Side-chain changes in a minibinder against a metal-sensitive transcriptional regulator

The target is a metal-sensitive transcriptional regulator from Bacillota, possibly one domain of the full protein. The site is a helical surface that mixes hydrophobic side chains with polar and charged ones.

Target sequence: MANYDKDSVQRRLRRIEGQIKGIQRMIEEERGCNDILIQISAVRSAVNRVGGIVLENHLNHCMMKCKNEGNEQEKTIDELIETMIGFLK

The binder has 87 residues and meets the site mainly through its first two helices and the loop between them.

Starting design: MSWLELAMEHAARKFNVLQQFVKLLKASPLKKVYRNTKKLFNKVVDLIDEVYEEYPEDKDEIDEYFKDPEKKLKEYKKLLEEFEKKH

Predicted starting complex, target first:
Amino acid sequence: MANYDKDSVQRRLRRIEGQIKGIQRMIEEERGCNDILIQISAVRSAVNRVGGIVLENHLNHCMMKCKNEGNEQEKTIDELIETMIGFLK
Amino acid sequence: MSWLELAMEHAARKFNVLQQFVKLLKASPLKKVYRNTKKLFNKVVDLIDEVYEEYPEDKDEIDEYFKDPEKKLKEYKKLLEEFEKKH
Repeated sequence: MANYDKDSVQRRLRRIEGQIKGIQRMIEEERGCNDILIQISAVRSAVNRVGGIVLENHLNHCMMKCKNEGNEQEKTIDELIETMIGFLK
Repeated sequence: MSWLELAMEHAARKFNVLQQFVKLLKASPLKKVYRNTKKLFNKVVDLIDEVYEEYPEDKDEIDEYFKDPEKKLKEYKKLLEEFEKKH
């Protein structure tokens, strides 16, 4: 099992959960829309940062797999491209 | 956090994925990897240009934020041009 950034990712996700709870409170308090949208955008940025960490580790793992196995290289690269493009959307 | 900072972070996120595409291109110099890397390279350049256009009075802050990414983008441009010549 890969132990690369599991604890770090979980800590980041717990922080994001707290940020979402904060947005829920801002909505209940009827805070200004601009302030709420900035916080929503900050959550989006934080989630994308977690996604970037996961993507980087996935790439590193697949590159190591391609070195060791050789003949599945084309399929692995196609899947990597699809994943990377999908993450960008 | 400000709208400027969020715009810069949006572009930086795409740049980080571009770095992964470049890493893949160096390891597996295939046409399909090149094509996708070039597309994302152009998008990152466009996003950075959009930050400058939208926040013209913040040029110094934007320059500092993208100082290292811009240096890398020059390297990536040369790498992509070299790949294109081989085809």

All structures and effects on binding described here are computed, not measured. Each design adds one binder mutation to the current lead, which at the outset is the starting design.

K32Y replaces a helix 2 lysine that forms salt bridges with target E74 and D78 and rests against I81. Predicted affinity falls. The variant cannot be placed reliably on the target, so a poor fit of the bulky ring beside those acids is only a guess.

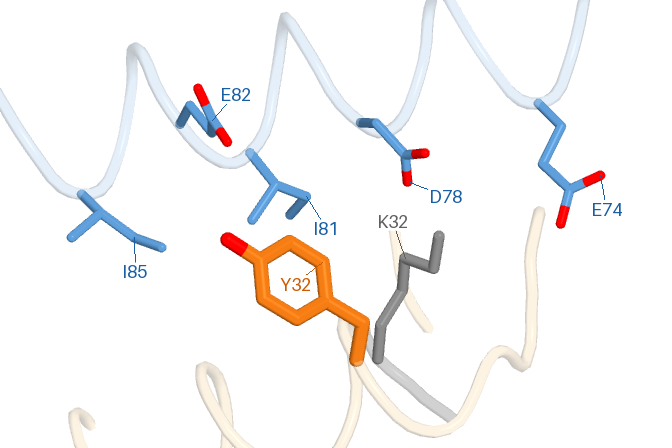
K32Y, with the old side chain in gray, the new one in orange, and target residues including E74, D78 and I81 in blue. The close-ups each come from a single predicted structure, whose polar contacts are dashed; some don't hold up in repeat predictions, and the text doesn't count them.

F21V, in helix 1, changes a phenylalanine lying against target M84. This design scores far below the current lead. No dependable binding geometry emerges, but valine is probably too short to fill the ring's hydrophobic space, and it is also less suited to a helix.

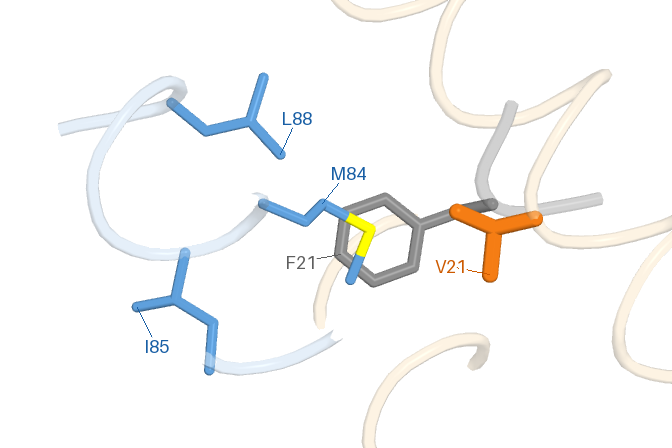
F21V beside target M84, I85 and L88.

K32N puts asparagine in place of the lysine that pairs with target E74 and D78. Computed binding is essentially unchanged, and the lysine stays. Asparagine hydrogen-bonds to target D78, while binder L24 loses touch with target L59. The salt bridges appear dispensable when a small polar residue stands in, so lost charge alone is unlikely to explain the tyrosine result.

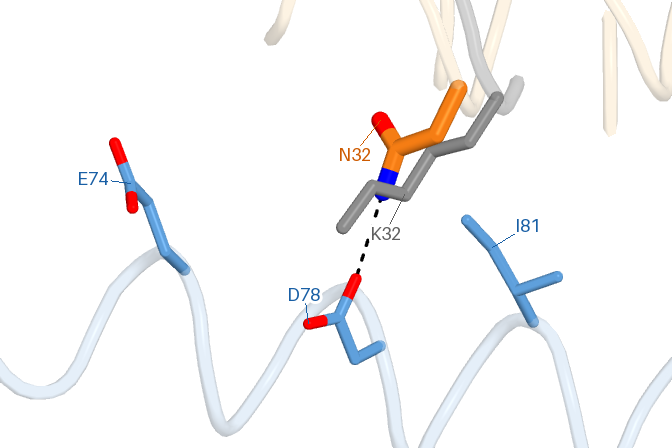
K32N with target E74, D78 and I81.

One turn along helix 2, N36Y alters an asparagine that only grazes target I81 and I85. The design ranks level with the current lead and is not kept. Tyrosine does settle against both isoleucines, but the added contact brings no predicted benefit.

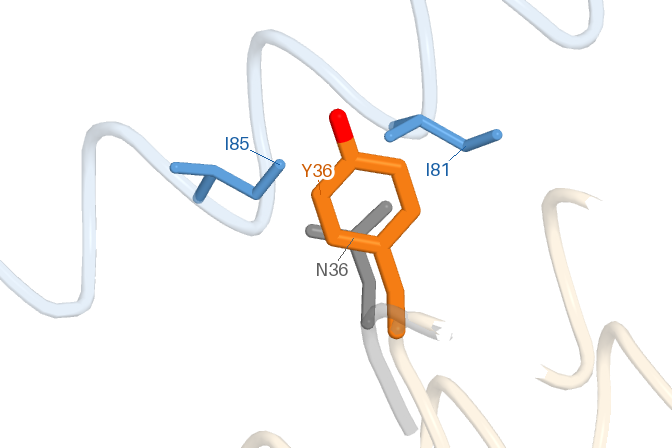
N36Y next to target I81 and I85.

K14L exchanges a helix 1 lysine that lies along target L88. Computed binding goes down sharply. The resulting pose is too uncertain to read contacts from. Since L88 is next to the target's C-terminus, a long side chain with a charged tip may offer polar interactions there that leucine cannot.

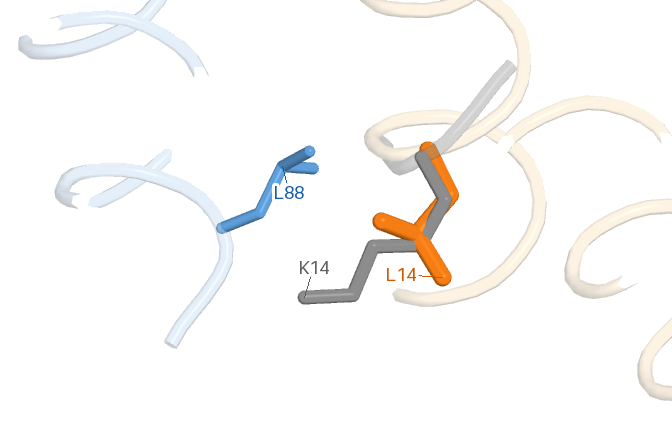
K14L, laid onto the earlier design's pose, with target L88.

In the loop, S28F replaces a serine hydrogen-bonded to target Q73. Predicted affinity rises, and this design becomes the current lead. The phenylalanine contacts target M63, C66, Q73 and I77. Covering this largely hydrophobic patch is likely worth more than the serine's hydrogen bond.

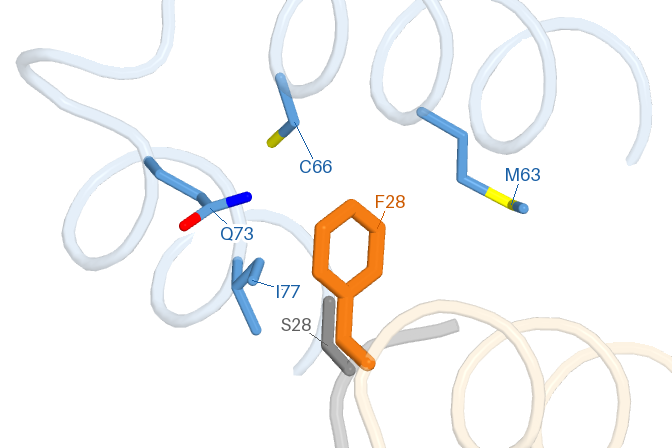
S28F among target M63, C66, Q73 and I77.

W3L changes a tryptophan near the start of helix 1 that hydrogen-bonds to target N34 and covers L37 and I38. The design ranks lower. Leucine makes no consistent contact with the target, presumably because it lacks both the indole's reach and its hydrogen-bond donor.

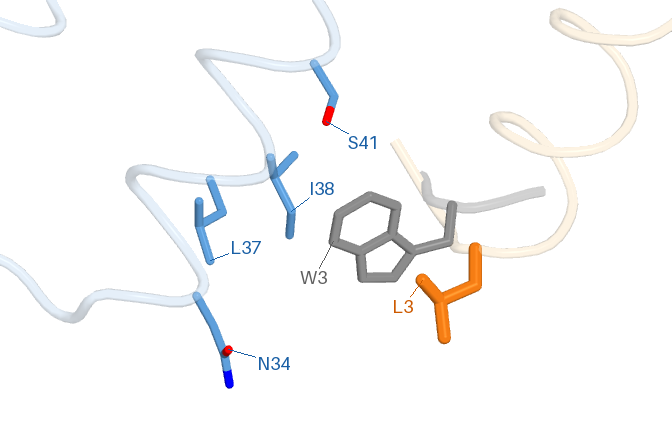
W3L with target N34, L37, I38 and S41.

L6H swaps the helix 1 leucine that sits against target S41. The mutation is expected to hurt binding. Histidine finds a hydrogen bond to target R44, binder M1 reaches target S41, and binder K23 pairs with target E56, but binder W3 loses target I38. The new interactions apparently do not repay the disturbed nonpolar packing.

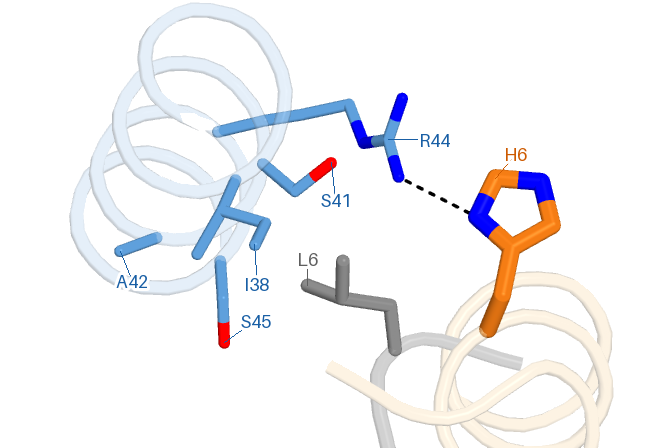
L6H near target I38, S41, A42 and R44.

R13N replaces a helix 1 arginine that touches target N48, F87 and L88 and hydrogen-bonds to the backbone of the latter two. It scores above the current lead and is carried forward with S28F. Asparagine bonds to the backbone of target S45. Elsewhere, binder L6 gains contact with target I38 and A42, and binder N36 with target I85. Removing the long, charged side chain may let both helices seat more closely.

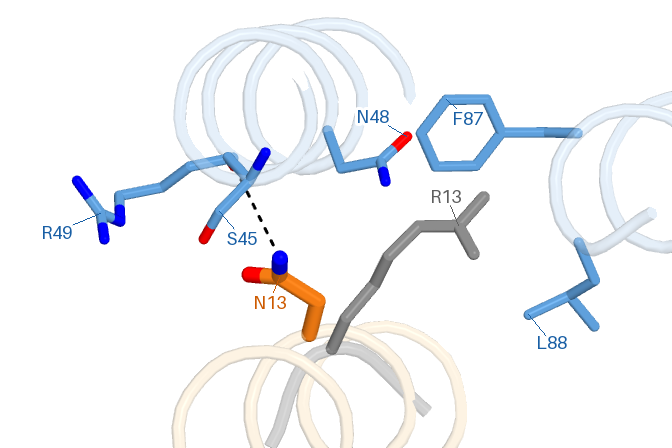
R13N with target S45, N48, F87 and L88.

Q20M changes a helix 1 glutamine that, in the current lead, leans on target E56. Computed binding goes up, so the mutation joins S28F and R13N. Methionine touches target G52, L55, E56 and L59; binder L24 gains target M63, while binder K23 loses target L59. A flexible nonpolar chain probably suits the hollow that the glycine leaves beside the two leucines.

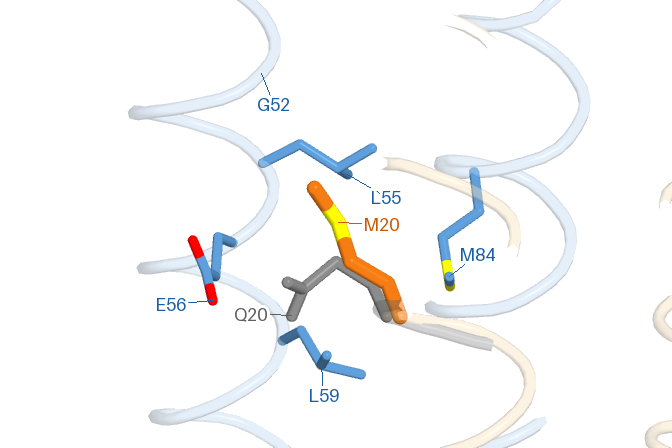
Q20M among target G52, L55, E56 and L59.

On helix 2, L40Y replaces a leucine in contact with target L88. Predicted affinity falls steeply. Tyrosine still meets that residue, but binder N13 loses its packing with target N48, and binder V17 with target F87. The larger side chain may be levering helix 1 out of position.

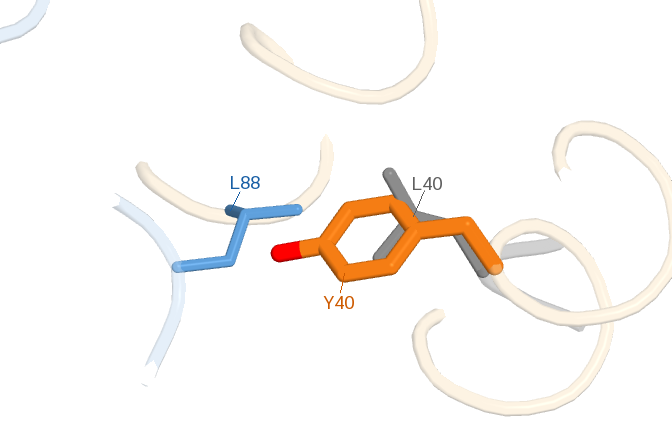
L40Y beside target L88.

N13Q lengthens the binder asparagine, which in the current lead touches and hydrogen-bonds to target N48. The ranking hardly moves, and asparagine is retained. Glutamine only brushes target N48 and F87, and binder M20 loses target G52. This suggests that the earlier gain owes more to removing arginine than to any particular hydrogen bond.

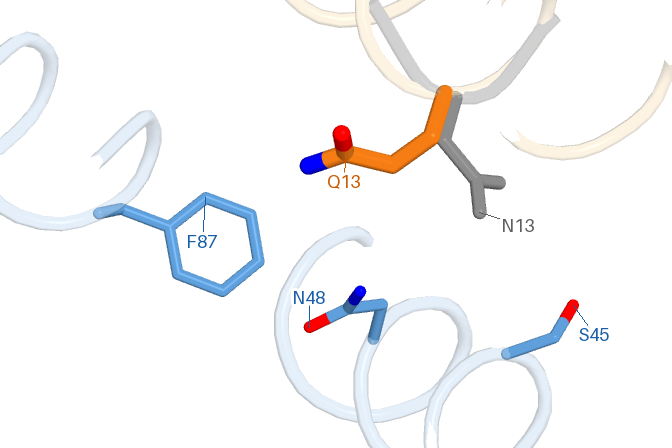
N13Q with target S45, N48 and F87.

V17F changes a helix 1 valine nestled among target L55, F87 and L88. The design scores below the current lead. Phenylalanine keeps those neighbours and adds target G52, but binder N13, L30 and L40 lose their packing against target N48, I77 and L88, respectively. The ring seems to gain local contact by propping the rest of the interface apart.

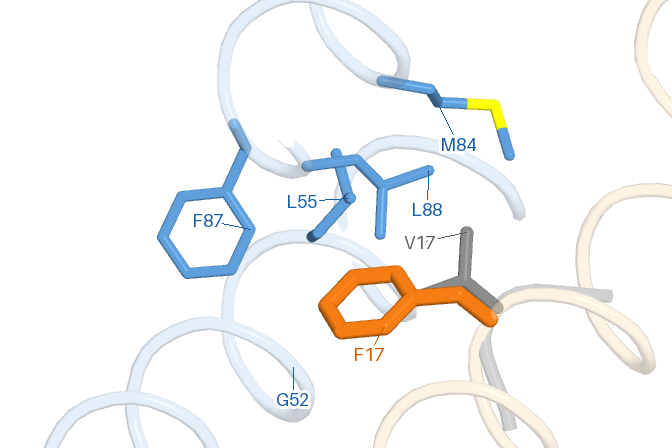
V17F among target G52, L55, F87 and L88.

L40F puts phenylalanine in place of the binder leucine next to target L88. Computed binding goes down, though less than with tyrosine. The ring keeps that contact, while binder N13 again loses its packing with target N48. Both aromatics are probably too bulky here, and tyrosine's hydroxyl may add a further cost.

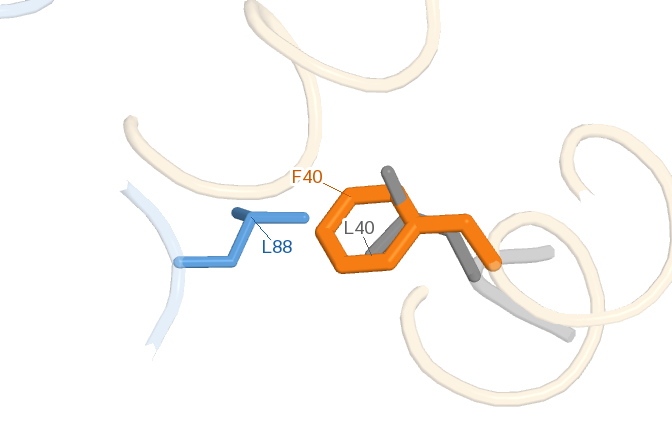
L40F beside target L88.

L30S replaces a loop leucine that touches target I77. Predicted affinity holds about steady, and the current lead stands. Serine has no lasting target contact, but binder L24 now reaches target I77, which may make up for the loss.

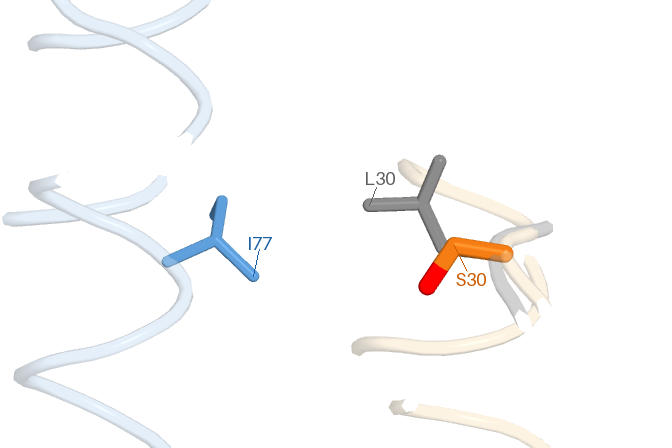
L30S near target I77.

E9D shortens a helix 1 glutamate that hydrogen-bonds to target S45 and forms a salt bridge with R49. The design scores about the same and is not adopted. Aspartate makes both interactions, so either length of acid seems to serve.

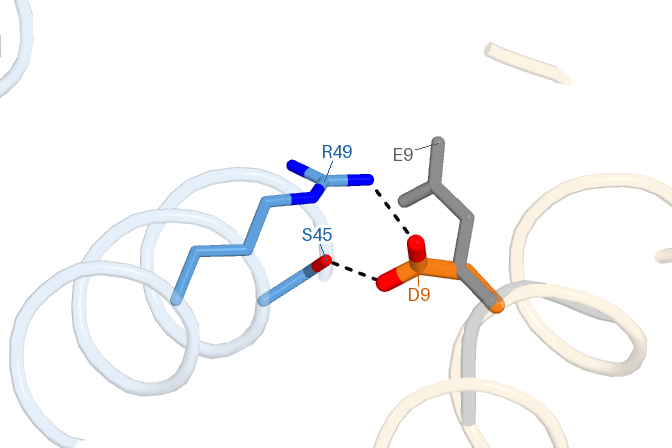
E9D with target S45 and R49.

The best design overall is R13N + Q20M + S28F. It ranks far higher than the start, and its interface is predicted with confidence.

Final design: MSWLELAMEHAANKFNVLQMFVKLLKAFPLKKVYRNTKKLFNKVVDLIDEVYEEYPEDKDEIDEYFKDPEKKLKEYKKLLEEFEKKH

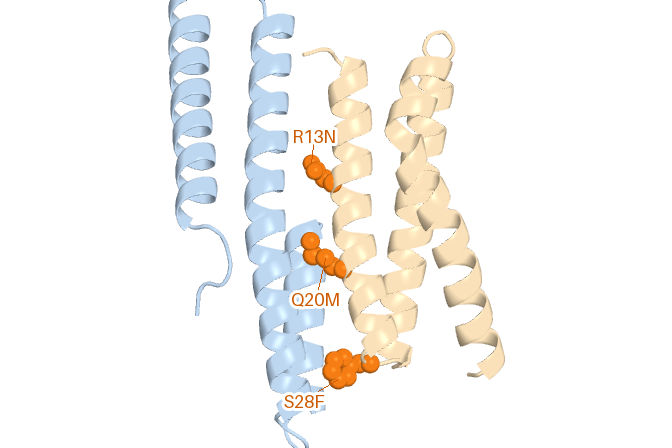
The final complex, with the target in pale blue, the binder in pale orange, and the side chains from R13N + Q20M + S28F as orange spheres.

Against this target, the predictions favor hydrophobic side chains matched in size to the space available. On the binder, that means tryptophan at position 3 and leucine at 6 around target I38, methionine at 20 over target G52, L55 and L59, phenylalanine at 21 against target M84, and phenylalanine at 28 on the patch formed by target M63, C66 and I77. Around target L88, they favor lysine at 14, which in the final model also hydrogen-bonds to that residue's backbone, together with valine at 17 and leucine at 40.

Other binder positions allow more choice: either acid at 9, either amide in preference to arginine at 13, leucine or serine at 30, lysine or asparagine at 32, and asparagine or tyrosine at 36. The changes expected to hurt are aromatic rings at 17, 32 or 40, smaller aliphatic residues at 3 or 21, histidine at 6 and leucine at 14, with the largest predicted losses coming from F21V, K14L and L40Y.